User: Which surface of the Stenotrophomonas cold-shock protein does this minibinder cover?

Target: MADTGLFLLSDVFGQEDDSGRLLQVTQVVCRCLECSCRFTGRPNEGLIDLPGGAILSCPKCPNRQAISLARFADFLQKNV

Starting binder: MKKDALVFYEDKKGDFRFPRSSDKASRVRSNVRRVLRRARRDVPDGYLFVAIVDENNNPVELEYPASASEKDIAKEALRVFLN

Structure prediction before any mutation:
């Protein structure tokens, strides 16, 4: 599990290129650290795509965080 | 769900620094000031980003060079946020 400061990540899914480099995050299993809500961020459901990253948005409270692809890639390397 | 403005910059390693995740409209100018000052120190030839997320989670991303006017950035970001 990884603490982003506002969310606790328990799993990350994404599209990779042929060399295994993360191109886009498509699903994030996490918990909001503001209200303790556990949710799975998906496109149009709490996961908002950005160039070079994504926004996690809690479904129960206003908590949001922009998180880079580099941060998600670090999670995958350390929590496989 | 209310609109939100997230202010951040990308550091030299590609990580988003100071992603203000609980930011509210009332703090847009102060967040721009704080993040821009740090972006200018860390990556002076880089950019400051403002991602404005509407009630339906649709983002508008605004991009400014770190050399741009703090006042102009805050004014434009607030205009987009309030409309």

Model: It covers the target's strands bearing Ile48, Leu50, Gly53, Ile55 and Arg64 through Ser68, plus helical Arg71, a surface mixing nonpolar groups with positive charges. All structures and outcomes here are computed predictions, not measurements.

User: The first step is F8M/V53I. The binder's Phe8 rests on target Ala66, and its Val53 on target Ile48. Does this qualify as an improvement?

Model: It doesn't; predicted binding falls sharply, and no reliable pose emerges. Either strand mutation could be responsible, so the starting design remains the incumbent, the best so far.

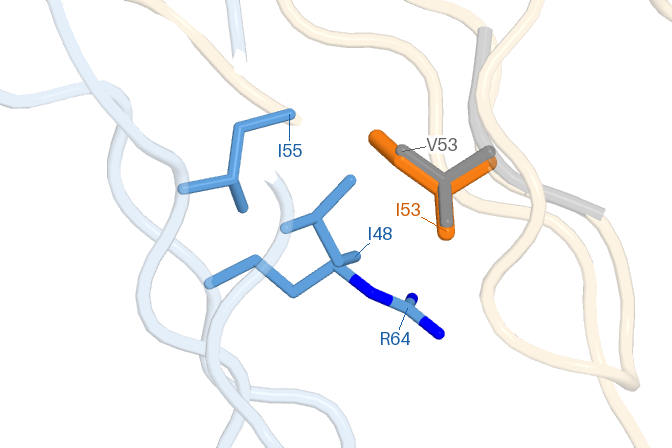
V53I overlaid on the earlier pose near target Ile48, Ile55 and Arg64, with the old side chain gray, the new one orange and target residues blue. Throughout, dashed lines are the polar contacts of just the one model drawn; the description keeps to bonds found in a majority of the models.

User: Binder Pro59 lies against target Ile48 and Leu50. Is P59Y a gain or a loss?

Model: A large predicted loss, with no dependable pose. Tyrosine may be too bulky for this spot.

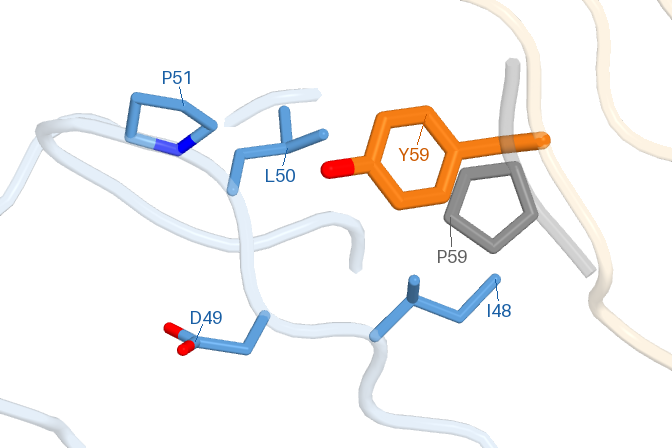
P59Y near target Ile48 and Leu50.

User: Binder Asp54 makes no lasting target contact. What happens with D54L?

Model: Predicted binding decreases. Leucine makes none either. Binder Glu61 gains packing on target Leu50 and Pro51, but target Arg64 loses its packing with binder Leu6 and its hydrogen bond with binder Asn57, suggesting an indirect cost.

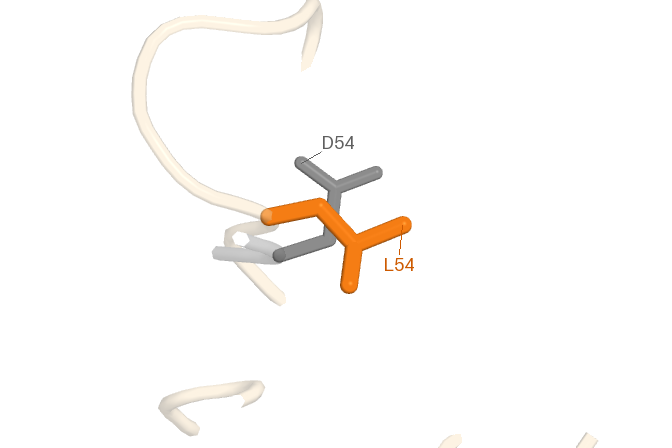
D54L, with no target residue close enough to draw.

User: If F8M alone replaced the ring on target Ala66, would binding stay the same?

Model: No, it is predicted to drop steeply, without a trustworthy pose. This mutation suffices to explain the first step. Flexible methionine probably covers the small alanine less well than a flat ring.

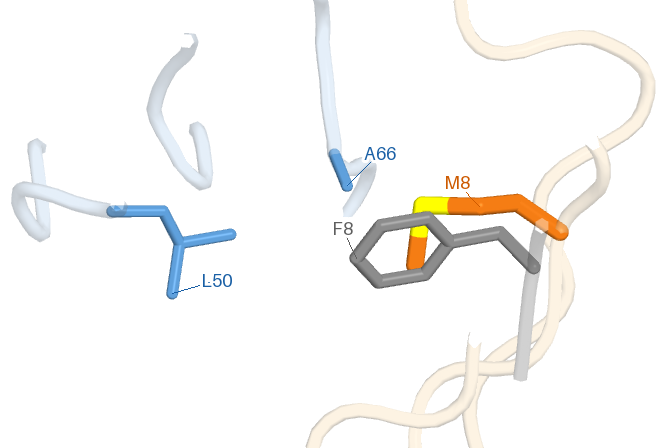
F8M near target Leu50 and Ala66.

User: Binder Ser21 hydrogen-bonds to target Arg64's backbone, and binder Glu61 grazes target Pro51. Which binds more tightly, S21R/E61F or the incumbent?

Model: The variant, by prediction, and it becomes the incumbent. Arg21 hydrogen-bonds to target Pro62's backbone and packs against Pro62 and Arg64, while Phe61 settles on target Pro51. Longer reach and a ring against proline could both help; their shares are unknown.

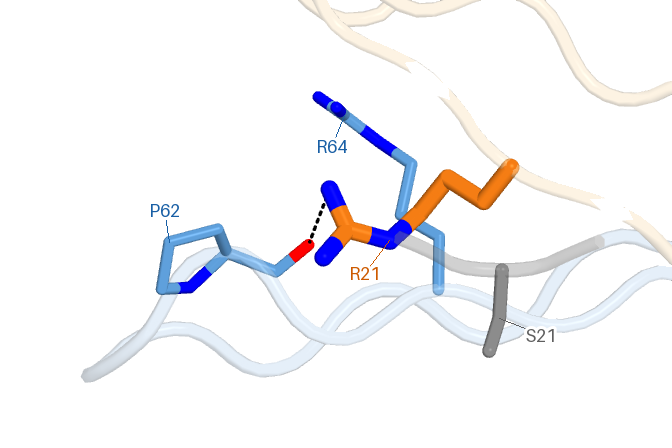
S21R near target Pro62 and Arg64, with the old binder overlaid on the new pose.

User: Binder Phe16 spans target Gly53, Ala66, Ile67 and Ser68. Does F16M count as an improvement?

Model: It doesn't; modelled binding is far weaker and the pose uncertain. Small target residues leave a shallow surface that likely needs a broad ring.

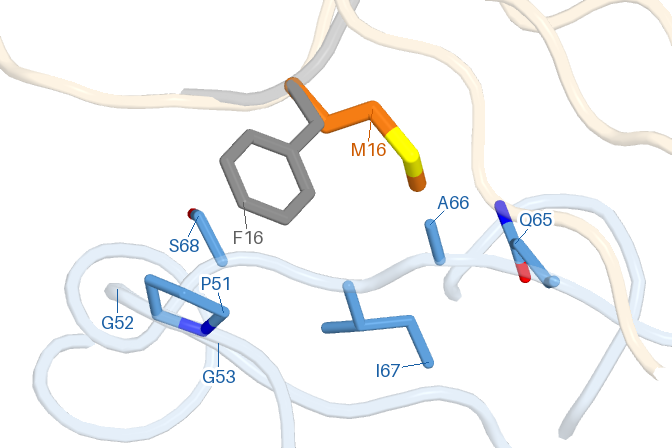
F16M overlaid on the earlier pose near target Gly53 and Ala66 through Ser68.

User: Binder Val53 now touches target Arg64, while binder Asn57 hydrogen-bonds to that arginine and touches target Ile48. Is V53T/N57F a gain or a loss?

Model: A heavy predicted loss, with no convincing pose. Phenylalanine cannot keep the hydrogen bond, and threonine makes a nonpolar contact more polar; either might matter.

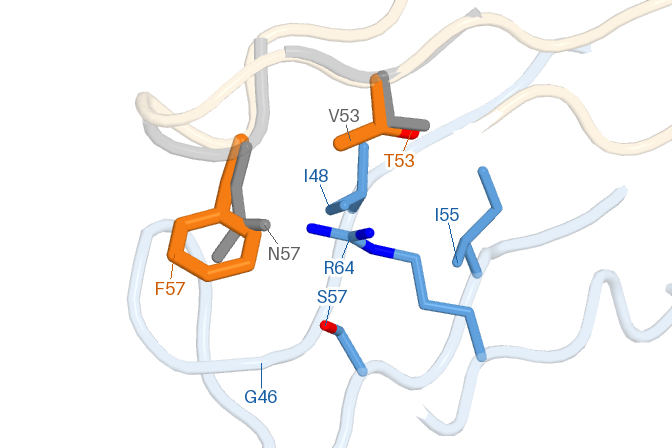
V53T/N57F overlaid on the earlier pose near target Ile48 and Arg64.

User: Binder Leu6 contacts target Ile55, Arg64, Gln65 and Ala66. What does L6A do?

Model: Predicted binding plunges, and no pose is well supported. Alanine presumably leaves a gap in the middle of the interface.

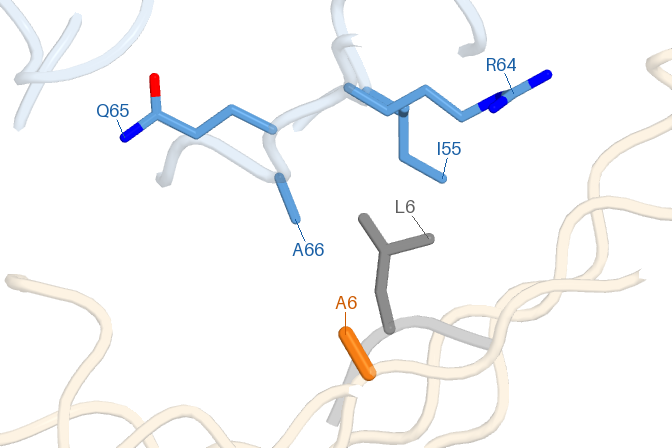
L6A near target Ile55 and Arg64 through Ala66.

User: Binder Asp54 skims target Arg64, and binder Asn57 still meets target Ile48 and Arg64. Would D54Q/N57F leave binding unchanged?

Model: No, computed binding falls greatly, again without a credible pose. Sharing N57F with the earlier pair makes that mutation suspect, though it is not isolated.

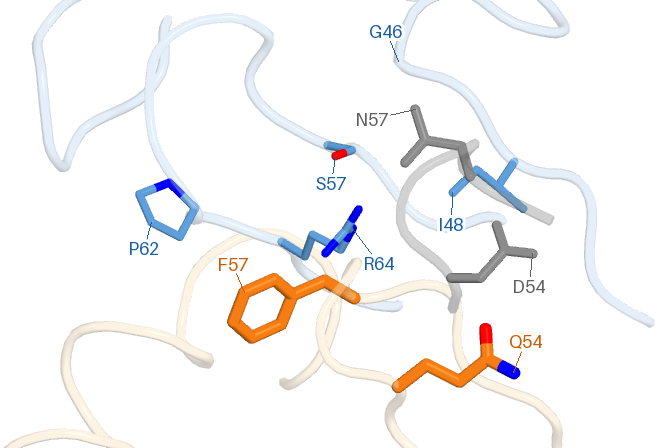
D54Q/N57F overlaid on the earlier pose near target Ile48 and Arg64.

User: Binder Phe16 covers target Gly53 and Ala66 through Ser68, and binder Pro59 touches target Ile48. Which binds better, F16W/P59V or the incumbent?

Model: The predictions favor the variant, which takes over. Trp16 keeps the old contacts and adds target Leu50 and Gly52; Val59 meets target Ile48, Leu50 and Ile55. Wider nonpolar coverage, from either or both, apparently outweighs losing the contact of binder Leu6 with target Gln65 and the hydrogen bond of binder Asn57 to target Arg64.

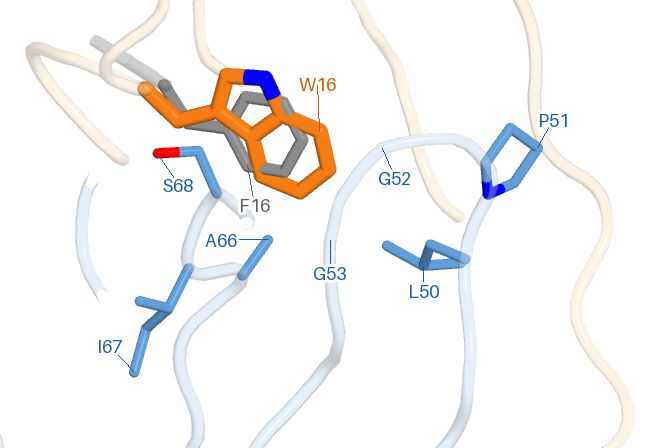
F16W near target Leu50 through Gly53 and Ala66 through Ser68.

User: Binder Leu6 now sits on target Ile55 and Arg64. Does L6F make the cut?

Model: No; predicted binding goes down. The ring adds target Gln65 and Ala66, and binder Asn57 regains its hydrogen bond. However, binder Asp4 and Phe8 lose packing on target Arg64 and Ala66 respectively, and binder Gly14 loses a backbone hydrogen bond to target Ser68. Phenylalanine seems to crowd its neighbors.

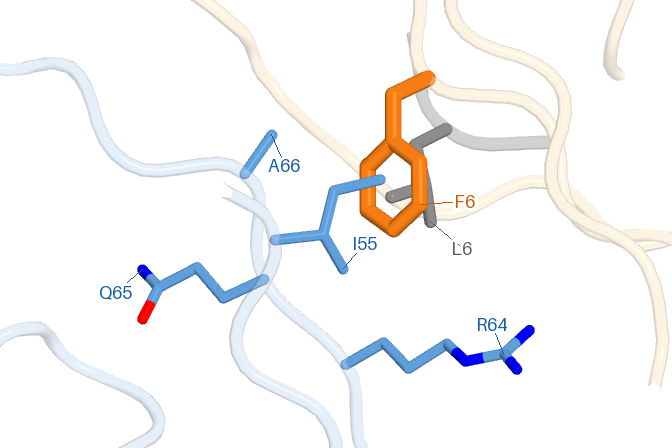
L6F near target Ile55 and Arg64 through Ala66.

User: Binder Asp4 packs against target Arg64 and forms a salt bridge with it; binder Pro19 brushes target Gln65. Is D4N/P19Y a gain or a loss?

Model: A large loss in the model. Tyr19 packs on target Gln65 and Ala66 and hydrogen-bonds to the latter's backbone, but Asn4 only grazes target Pro62. Binder Arg21 and Val53 also lose their packing on target Pro62 and Arg64 respectively. The missing salt bridge is a plausible cause, as is replacing a rigid loop proline.

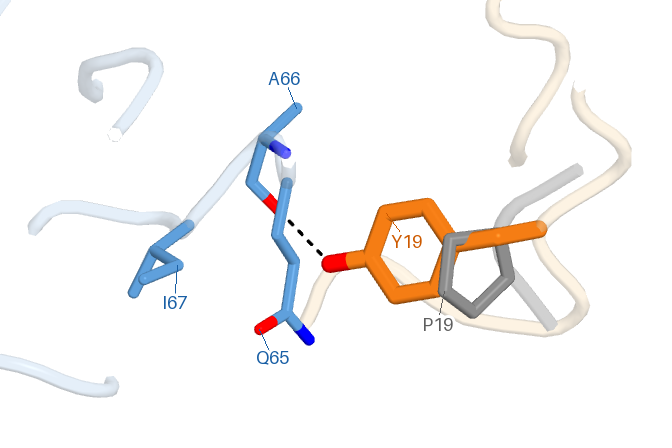
P19Y near target Gln65, Ala66 and Ile67.

User: Binder Phe8 still rests on target Ala66. What happens with F8L?

Model: Predicted binding decreases. Leucine scarcely reaches the alanine, so being nonpolar is apparently not enough here.

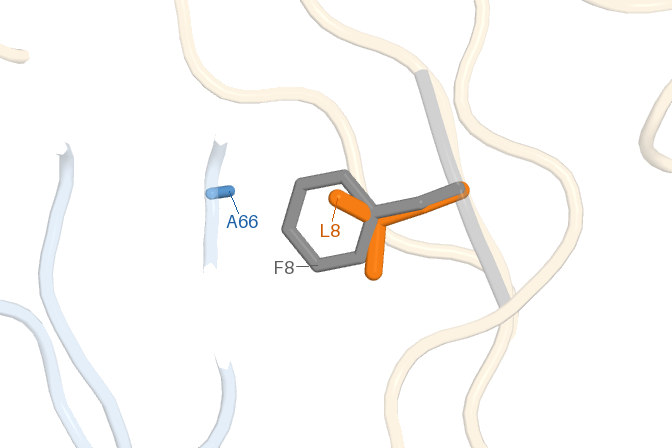
F8L near target Ala66.

User: Binder Ala51 lightly touches target Ile55, and binder Asn57 lies on target Ile48. Would binding hold steady with A51L/N57S?

Model: No, it is expected to fall markedly. Leu51 packs on target Leu50 and Ile55, and the new serine keeps target Ile48, but binder Val59 loses that isoleucine. Leucine may displace the valine, though the serine could also contribute.

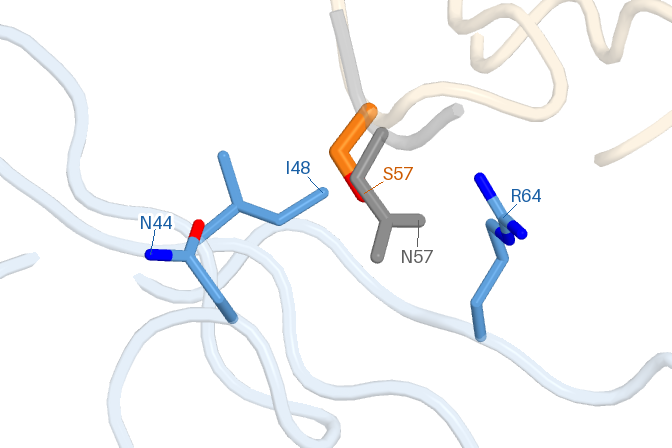
N57S near target Asn44, Ile48 and Arg64.

User: Binder Asp15 lies against target Arg71, and binder Arg21 against target Pro62. How does D15R/R21Q compare with the incumbent?

Model: The incumbent is predicted to bind more tightly. Arg15 forms a salt bridge with target Asp74, and Gln21 hydrogen-bonds to target Pro62's backbone, but both old packing contacts disappear. Binder Leu6 gains target Gln65, while binder Val59 loses target Ile55. Lost packing or a positive charge near target Arg71 could be responsible.

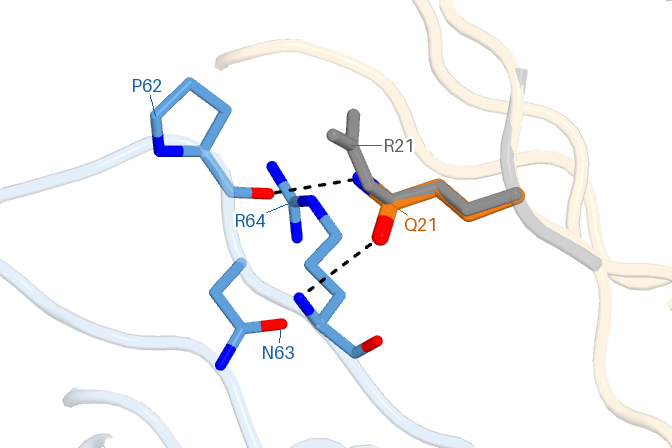
R21Q near target Pro62, Asn63 and Arg64.

User: Binder Val53 touches target Arg64. Does V53I alone qualify as an improvement?

Model: It doesn't; predicted binding is about flat. Isoleucine keeps that contact and adds target Ile55, so the extra carbon seems merely tolerated. Valine stays.

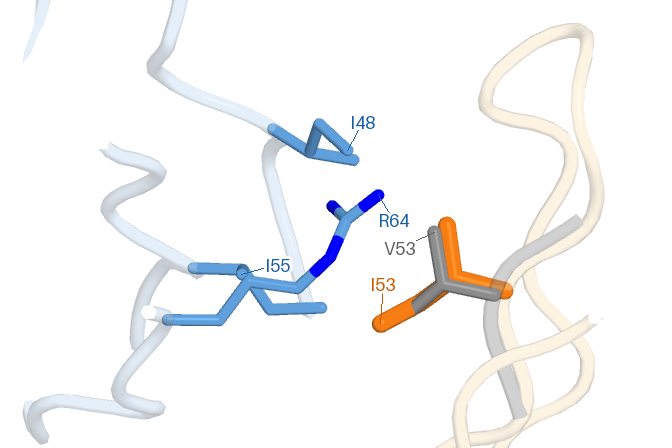
V53I near target Ile48, Ile55 and Arg64.

User: Binder Val43, in a loop, has no stable target contact. Is V43A a gain or a loss?

Model: A predicted gain, making this the incumbent. Alanine has no stable target contact either, so the interface offers no explanation.

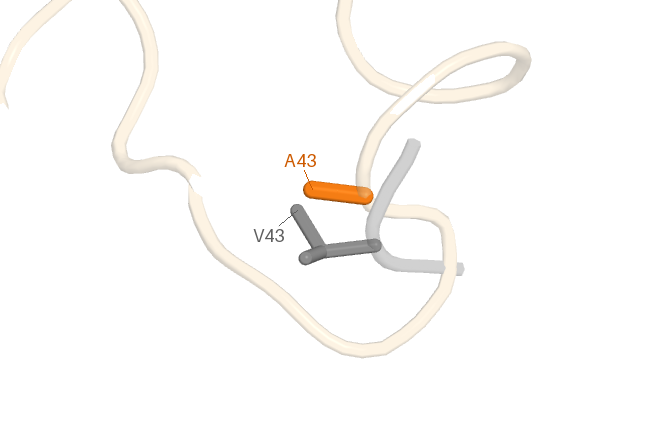
V43A, with no target residue close enough to draw.

User: What if F8E replaces the binder's ring on target Ala66?

Model: Predicted binding decreases greatly. The binder adopts a different pose, with Glu8 hydrogen-bonding to target Gln65. A charged group likely suits the alanine patch poorly.

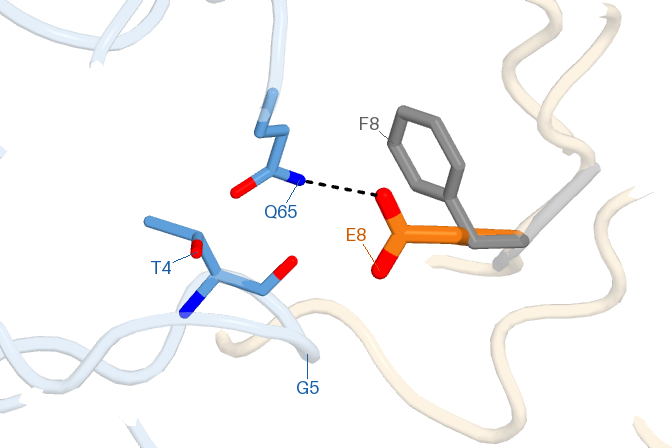
F8E near target Thr4, Gly5 and Gln65, with the old binder overlaid on the new pose.

User: Binder Val59 contacts target Ile48, Leu50 and Ile55, and binder Phe61 covers target Leu50 and Pro51. Would V59M/F61Y leave binding the same?

Model: No, modelled binding is much weaker. Tyr61 keeps both contacts, but Met59 retains only target Leu50, and binder Asp15 stops packing on target Arg71. Methionine probably fits worse than compact valine, although tyrosine's hydroxyl cannot be cleared of blame.

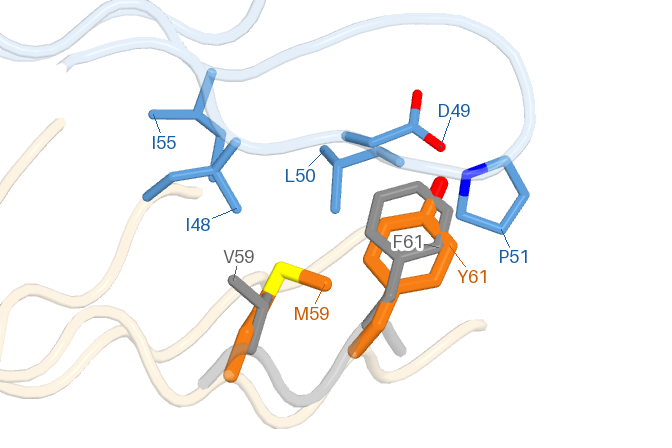
V59M/F61Y near target Ile48, Leu50, Pro51 and Ile55.

User: Which design is best overall?

Model: The one carrying F16W/S21R/V43A/P59V/E61F, with a confidently modelled interface and far better predicted binding than the start.

Final binder: MKKDALVFYEDKKGDWRFPRRSDKASRVRSNVRRVLRRARRDAPDGYLFVAIVDENNNVVFLEYPASASEKDIAKEALRVFLN

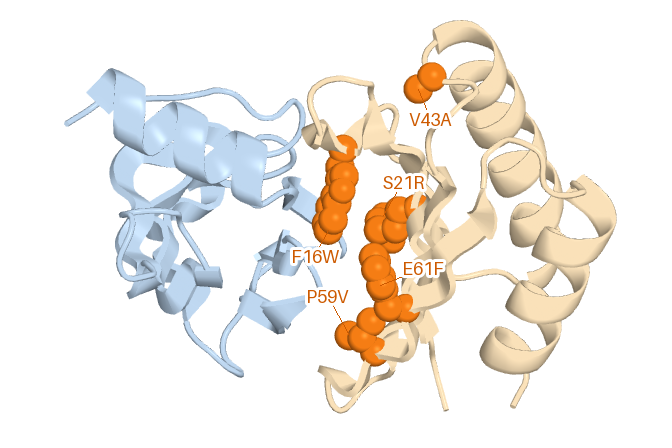
The final complex, with the target pale blue, the binder pale orange and side chains that differ from the start as orange spheres.

User: What does this target want from a binder?

Model: The predictions favor a closely fitted nonpolar center: binder Phe8 on target Ala66, binder Leu6 on target Ile55 and Arg64, and a broad ring at binder position 16 over target Gly53 and Ala66 through Ser68. Compact binder Val59 suits target Ile48, Leu50 and Ile55, with binder Phe61 covering target Leu50 and Pro51.

Around that center, they favor keeping binder Asp4 and Asp15 paired with target Arg64 and Arg71 respectively, binder Arg21 reaching target Pro62, and binder Asn57 on target Ile48. Support for these, and for Trp16, Val59 and Phe61, comes from paired mutations and is less certain.

On the binder, they disfavor giving up the ring at 8 or 16, shrinking or enlarging Leu6, and placing long or bulky side chains at 59. Extra contacts tend not to pay when neighboring residues lose theirs.